The target is the CRISPR-associated endoribonuclease Cas2 from Actinomycetes: MELLITYDVDTTTPEGERRLRRVAKICEGIGHRVQKSVFEVVCTPPQRLHLEAHLQATIDPTLDSVRIYHLDRGTFHTAKHLGAAIDAAHHDPLII

The starting design is a nanobody: QVQLQESGGGLVQAGGSLRLSCAASGSISSFNVVGWYRQAPGKLRELVAAIFRDGIIYYADSVKGRFTISRDNAKNTVYLQMNSLKAEDTAVYYCNAYVKEGGRIYDYWGQGTQVTVSS

The two are predicted to dock like this:
């Protein structure tokens, strides 16, 4: 399945800045960063449940927001990128 | 190849306790997550609890305050302590884990262990 994840974490406190770093690391562990707070993820249904549970347990629901879009298979290959890129295209091999 | 083996299921009276164990054949510190799922007859499989590599713990609302997940890295084992058991906790409990290595994600499942809560 293909997921697009966007998030907005309240960083007005040091606790919020820590939550932002954790959210980013969670998404990096399973997906590709395509913008500062936007990730593309290809995963199985159990992996999606774990990802959602991890994000839910990490954010402050009164301050932060995370949006997760379920996309049709093959949607990422159709994306058109304009301007500067943060990372390689989602379908490229990852070299860390 | 990593294998997961559950144990500790059985029959218990309502209000009782059980401890489930999920033993891994490899180091559990390498897993991104270890989770407990359950499935009752005629119901969808649900994530009950998970422990993530960064130390964050998740509980489903239906079990918060009654269940505790923990891990022992030296024994390569994750535990689910289940207290104040109710009839609705009756299900097959599955251990699941995954790891991302070399750009690939590998999923591992245990065989499941039956938990039955009688009144």
């Amino acid at each position: 399945m293909e997921l697009l994840i966007t998030y907005d974490v309240d960083t007005t406190t040091p606790e919020g800045e820590r939550r932002l770093r954790r959210v980013a690391k969670i998404c990096e562990g399973i997906g590709h960063r395509v913008q500062k707070s936007v990730f593309e993820v290809v995963c199985t249904p159990p992996q999606r449940l774990h990802l959602e549970a991890h994000l839910q347990a990490t954010i402050d629901p009164t301050l932060d927001s995370v949006r997760i879009y379920h996309l049709d298979r093959g949607t990422f290959h159709t994306a058109k990128h304009l301007g500067a890129a943060i990372d390689a295209a989602h379908h490229d091999p990852l070299i860390i | 190849q990593v294998q997961l083996q559950e144990s500790g299921g059985g029959l218990v009276q309502a209000g009782g306790s059980l401890r489930l164990s999920c033993a891994a054949s490899g180091s559990i510190s390498s897993f991104n997550v270890v989770g407990w799922y359950r499935q009752a007859p005629g119901k969808l499989r649900e994530l009950v609890a998970a422990i993530f590599r960064d130390g964050i713990i998740y509980y489903a609302d239906s079990v918060k305050g009654r269940f505790t997940i923990s891990r022992d890295n030296a024994k390569n084992t994750v535990y689910l302590q289940m207290n104040s058991l109710k009839a609705e906790d009756t299900a097959v409990y599955y251990c699941n884990a995954y790891v991302k290595e070399g750009g690939r994600i590998y999923d591992y499942w245990g065989q499941g262990t039956q938990v039955t809560v009688s009144s």

Numbering is sequential along each chain, not by an antibody scheme. The nanobody sits against the target helix running from Pro46 to Thr58. Binder Val33, Tyr37, Phe52, Asn96 and Tyr98 surround target His50, while CDR2 follows the helix past Ala53, His54 and Ala57. At the other end, CDR3 and framework Trp109 cover target Ile30, Thr44, Pro46 and Gln47. All structures and binding effects here are model predictions, and experiments might show otherwise.

## Step 1: Gly35 and Asp54

Binder Gly35 to Ser and Asp54 to Lys together are predicted to impair binding. Gly35 grazes target His50 and Asp54 hydrogen-bonds to target His54, but the variant cannot be placed reliably. Either replacement could be responsible, and the starting design remains the incumbent.

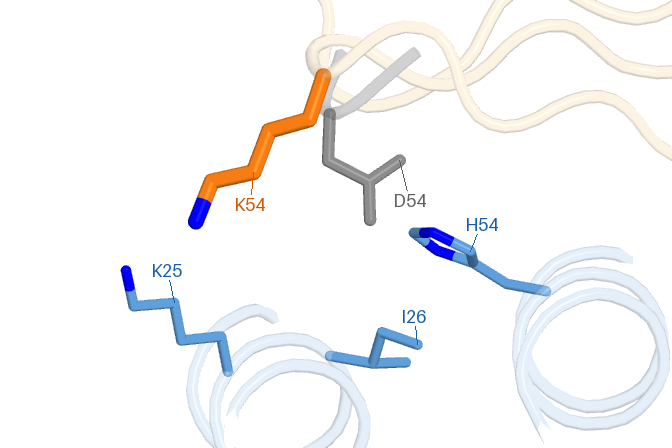
Asp54 to Lys, overlaid on the earlier pose near target Lys25, Ile26 and His54, with the old side chain gray, the new one orange and target residues blue. Here and below, any dashes link polar atoms that lie close in one sampled model; the discussion ignores those that don't recur across predictions.

## Step 2: Phe52

With binder Phe52 to Tyr, predicted binding is stronger. Phenylalanine lies against target His50, Ala53 and His54. Tyrosine gives up Ala53 but stays against both histidines and hydrogen-bonds to the side chain and backbone of His50. Its hydroxyl probably accounts for the gain, and this variant becomes the incumbent.

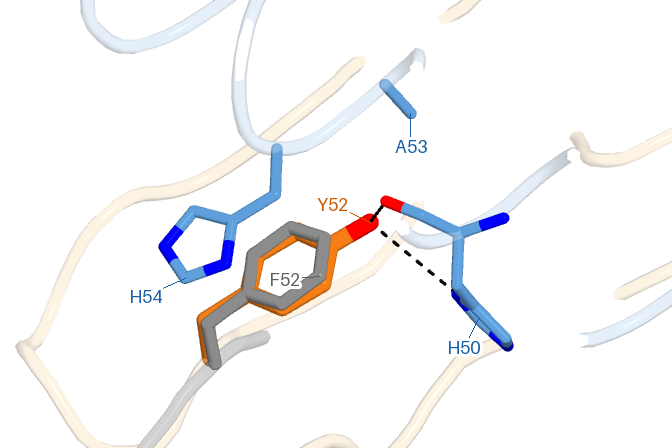
Phe52 to Tyr, with target His50, Ala53 and His54.

## Step 3: Asp54

Binder Asp54 to Leu is predicted to be very damaging. Aspartate touches and hydrogen-bonds to target His54, whereas the leucine variant has no dependable pose. Leucine is similarly branched but nonpolar, which suggests the carboxylate matters. Asp54 stays.

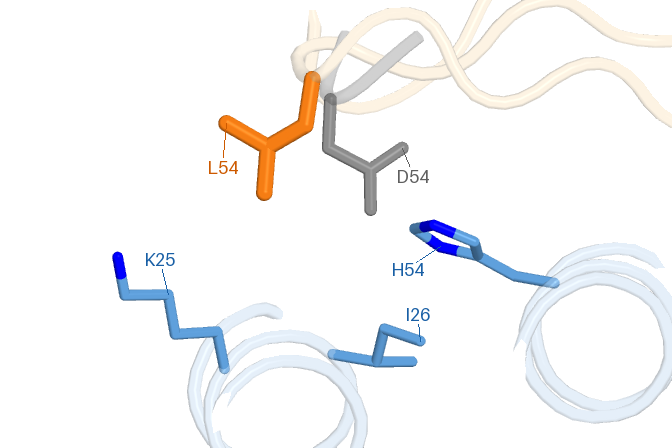
Asp54 to Leu, with target Lys25, Ile26 and His54.

## Step 4: Tyr52 and Ile105

Combining binder Tyr52 to Phe with Ile105 to Leu leaves predicted binding essentially unchanged. Phe52 loses the hydrogen bonds to target His50 and regains Ala53, while Leu105, like isoleucine, meets target Ile30 and Gln47. A new bond from binder Asn32 to the target Gly29 backbone may offset the loss. Neither replacement is kept.

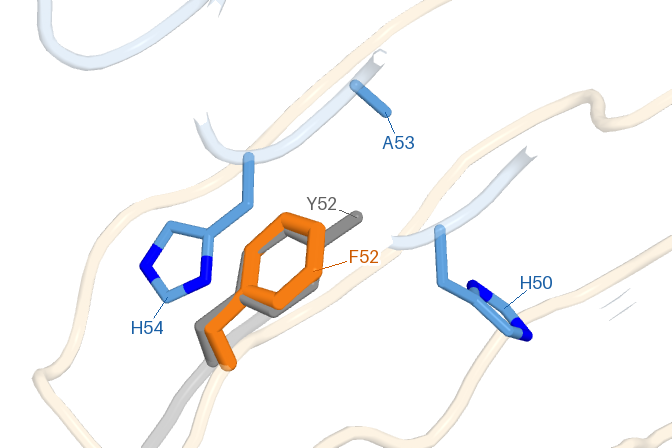
Tyr52 to Phe, with target His50, Ala53 and His54.

## Step 5: Tyr52

Binder Tyr52 to Lys gives much weaker predicted binding. Tyrosine rests against target His50 and His54, but with lysine no convincing complex emerges. A flexible, charged chain is probably a poor substitute for a flat ring here, so Tyr52 stays.

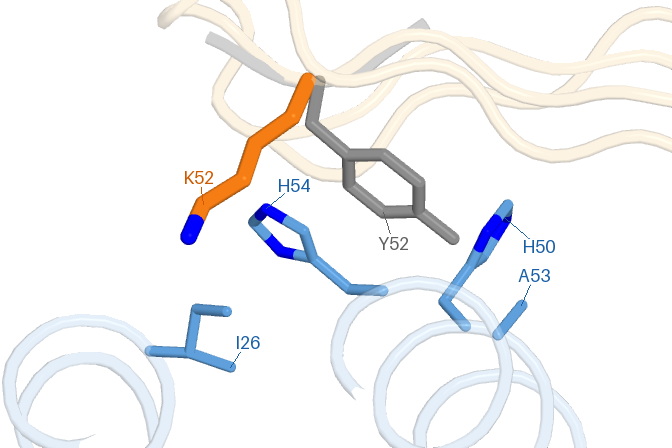
Tyr52 to Lys, overlaid on the earlier pose with target Ile26, His50, Ala53 and His54.

## Step 6: Asn32 and Tyr58

The variant with binder Asn32 to Tyr and Tyr58 to Phe is expected to be a stronger binder. Asn32 only brushes target Gly29, whereas the longer tyrosine reaches target His54 and hydrogen-bonds to it. Phe58 keeps the contact with target Ala53, while binder Asp107 loses its bond to target Gln47. The replacements' contributions cannot be separated, and both join the incumbent.

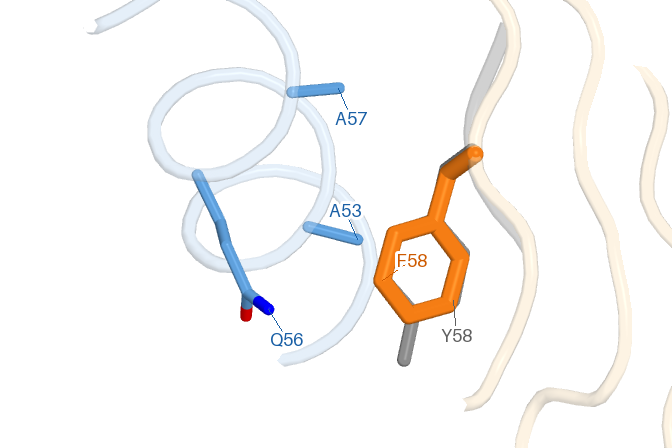
Tyr58 to Phe, with target Ala53, Gln56 and Ala57.

## Step 7: Phe58

Predicted binding is sharply reduced by binder Phe58 to Leu. Both residues contact target Ala53. Elsewhere, binder Tyr32 gains target Ile26 and Gly29, and binder Lys100 switches its bond from the target Gly29 backbone to that of Glu28. These shifts do not explain so large a loss. Phe58 is retained.

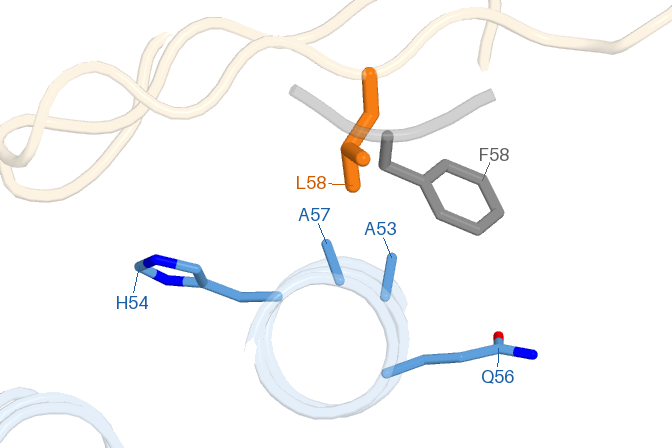
Phe58 to Leu, with target Ala53, His54, Gln56 and Ala57.

## Step 8: Asp107

Binder Asp107 to Met is predicted to impair binding. A hydrogen bond to target Thr44 gives way to a nonpolar contact with target Pro46. Binder Tyr32, Lys100 and Ile105 also lose interactions with target His54, Gly29 and Ile30, respectively. Aspartate may help anchor CDR3, and it stays.

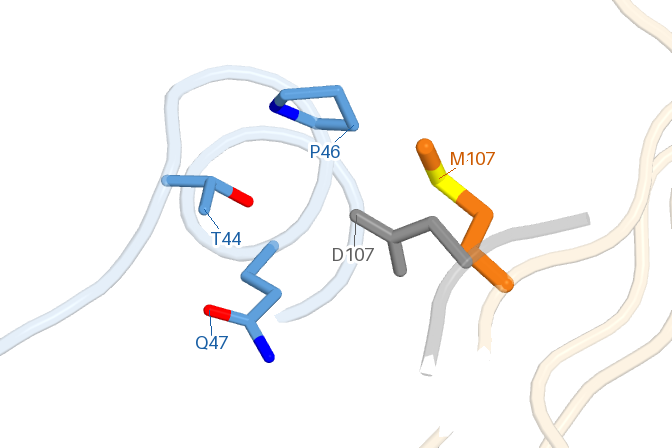
Asp107 to Met, with target Thr44, Pro46 and Gln47.

## Step 9: Tyr98

Binder Tyr98 to Gly is predicted to be advantageous. The ring's contact with target His50 disappears, and glycine makes no lasting contact of its own. However, the binder Ile105 backbone now hydrogen-bonds to target Gln47, and binder Asp107 meets target Pro46. Less bulk or more flexibility may let CDR3 settle closer. The incumbent now carries Gly98.

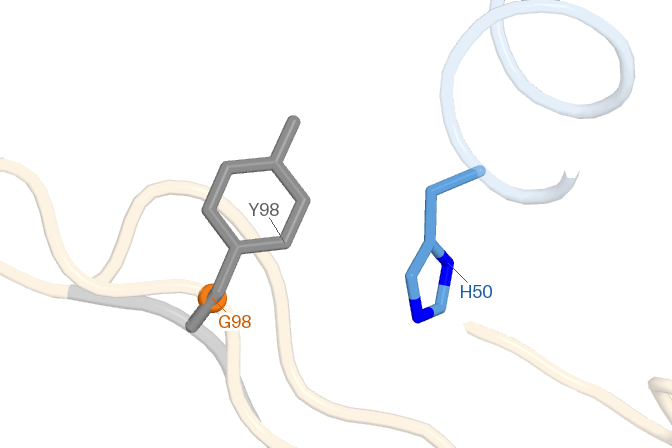
Tyr98 to Gly, with target His50.

## Step 10: Asp54

With binder Asp54 to Thr, predicted binding is far weaker. Threonine only skims target His54, without aspartate's hydrogen bond, and binder Tyr52 loses its bond to the target His50 side chain. Though polar, threonine seems to lack the necessary reach or charge. The incumbent stands.

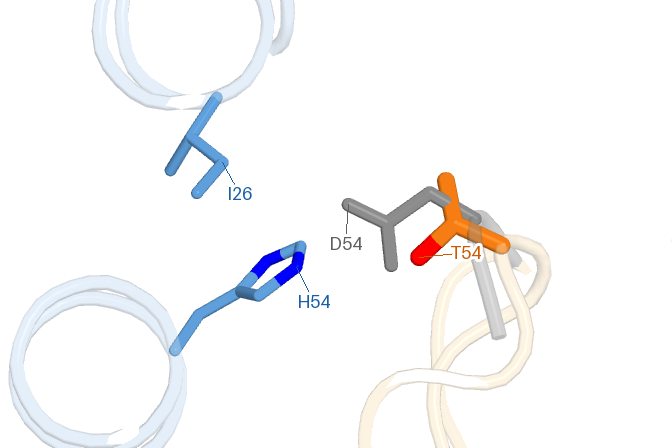
Asp54 to Thr, with target Ile26 and His54.

## Step 11: Tyr52 and Lys100

Binder Tyr52 to Ile plus Lys100 to Arg is expected to make a much weaker binder. Tyr52 bonds to target His50 and Lys100 to the target Gly29 backbone, but the variant's placement is uncertain. Losing the ring is a plausible cause, though arginine is not tested alone. Both are discarded.

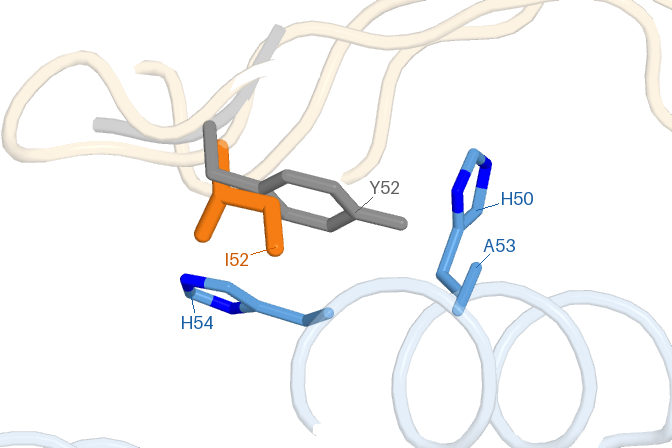
Tyr52 to Ile, overlaid on the earlier pose with target His50, Ala53 and His54.

## Step 12: Tyr106

Binder Tyr106 to Arg is predicted to be tolerated, with no clear change. Both side chains make only glancing contact with target Gln47, which may be why an added charge matters so little. The incumbent keeps Tyr106.

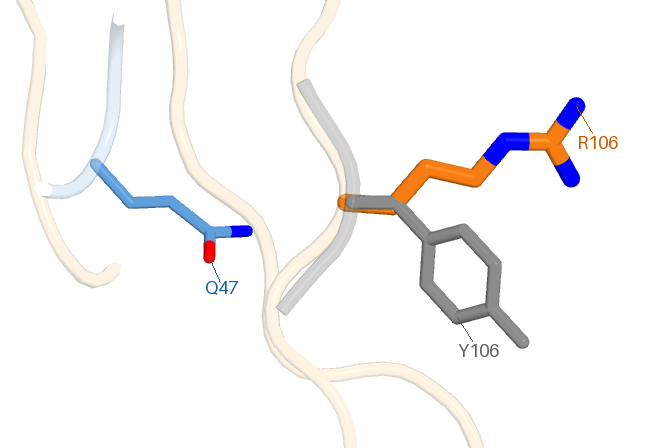
Tyr106 to Arg, with target Gln47.

## Step 13: Asp54

Binder Asp54 to Leu, now alongside Tyr32, Phe58 and Gly98, greatly reduces predicted binding. The hydrogen bond to target His54 is gone, and leucine finds no stable partner. The intervening gains apparently do not make aspartate dispensable, and it stays.

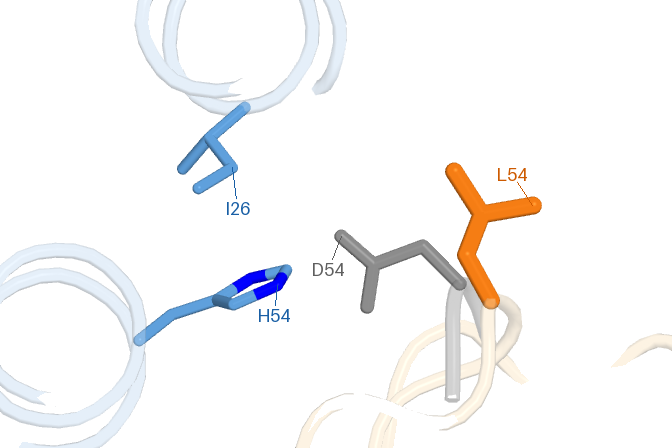
Asp54 to Leu, with target Ile26 and His54.

## Step 14: Tyr32 and Asp54

Together, binder Tyr32 to Ile and Asp54 to Asn are predicted to be strongly damaging. In the incumbent, Tyr32 now only grazes target Ile26, Leu51 and His54, while Asp54 bonds to His54. The variant yields no trustworthy pose. Asparagine keeps aspartate's shape without its charge, hinting that charge matters, but Ile32 could also be responsible. Neither is adopted.

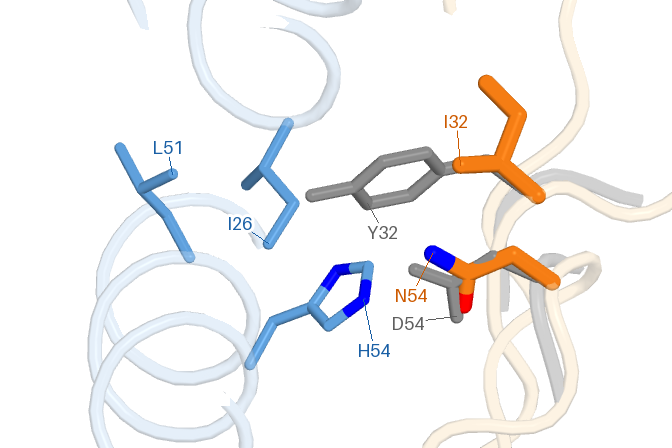
Asp54 to Asn and Tyr32 to Ile, overlaid on the earlier pose with target Ile26, Leu51 and His54.

## Step 15: Tyr52

Predicted binding is much weaker with binder Tyr52 to Leu. Tyrosine's fit against target His50 and His54 gives way to an ill-defined complex. Since phenylalanine supports a pose here, the ring seems to matter more than hydrophobicity alone. Tyr52 remains.

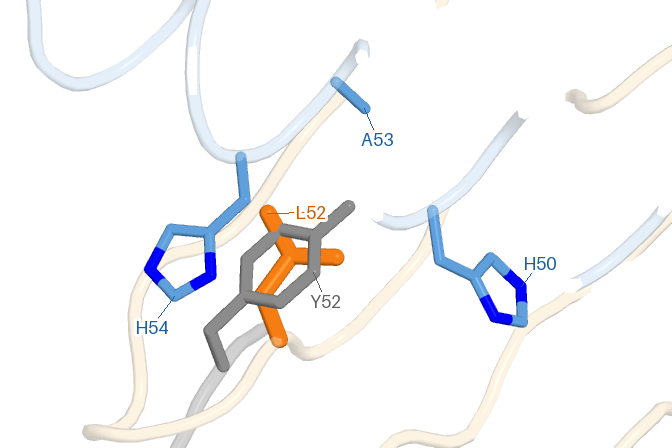
Tyr52 to Leu, with target His50, Ala53 and His54.

## Step 16: Phe58

Binder Phe58 to Val reduces predicted binding. Valine still touches target Ala53 and binder Ile56 gains target Thr58, but binder Leu47 and Asp107 lose target His50 and Pro46, respectively. An aromatic ring may seat the interface better, though the contacts leave unclear why valine costs less than leucine. The incumbent is unchanged.

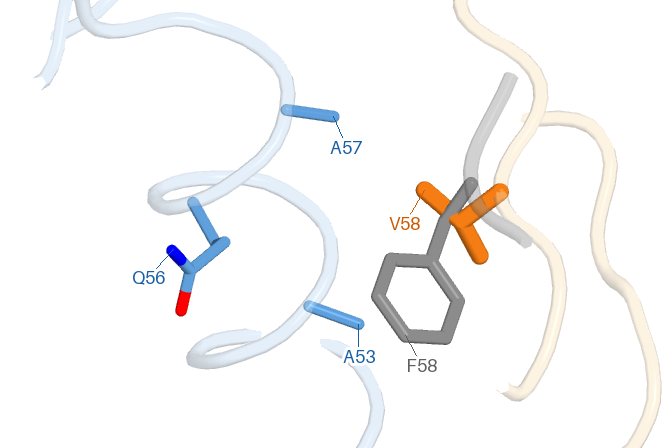
Phe58 to Val, with target Ala53, Gln56 and Ala57.

## What the target wants

The best design carries Asn32 to Tyr, Phe52 to Tyr, Tyr58 to Phe and Tyr98 to Gly: QVQLQESGGGLVQAGGSLRLSCAASGSISSFYVVGWYRQAPGKLRELVAAIYRDGIIFYADSVKGRFTISRDNAKNTVYLQMNSLKAEDTAVYYCNAGVKEGGRIYDYWGQGTQVTVSS

Its predicted binding is far stronger than the starting design's, with moderate confidence in the modelled interface.

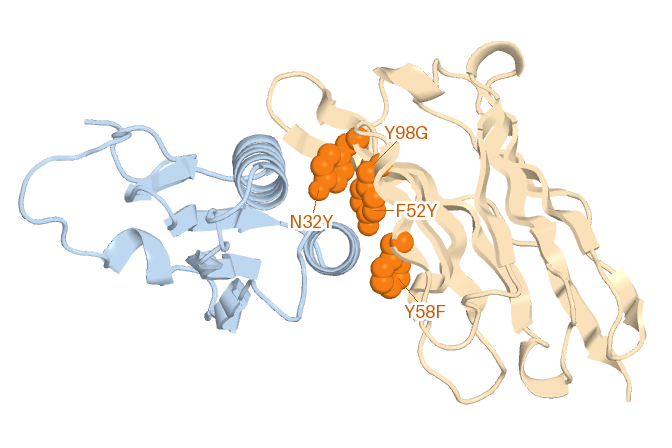
The whole final complex, with the target pale blue, the binder pale orange and side chains that differ from the start as orange spheres.

Target His50 and His54 are the center of the site. The predictions favor an aromatic residue against both at binder position 52, preferably tyrosine, and aspartate at binder position 54 to bond with His54. Binder Tyr37 and Asn96 also bond to His50, but are never varied. Over target Ala53, binder position 58 does best with a ring.

In CDR3, the predictions favor Asp107 bonding to target Thr44 and glycine over tyrosine at position 98, while position 106 looks permissive. Binder Tyr32 is retained, though its own contribution is unresolved. On these predictions, avoid lysine or aliphatic residues at binder position 52, replacing Asp54, leucine or valine at 58, and methionine at 107.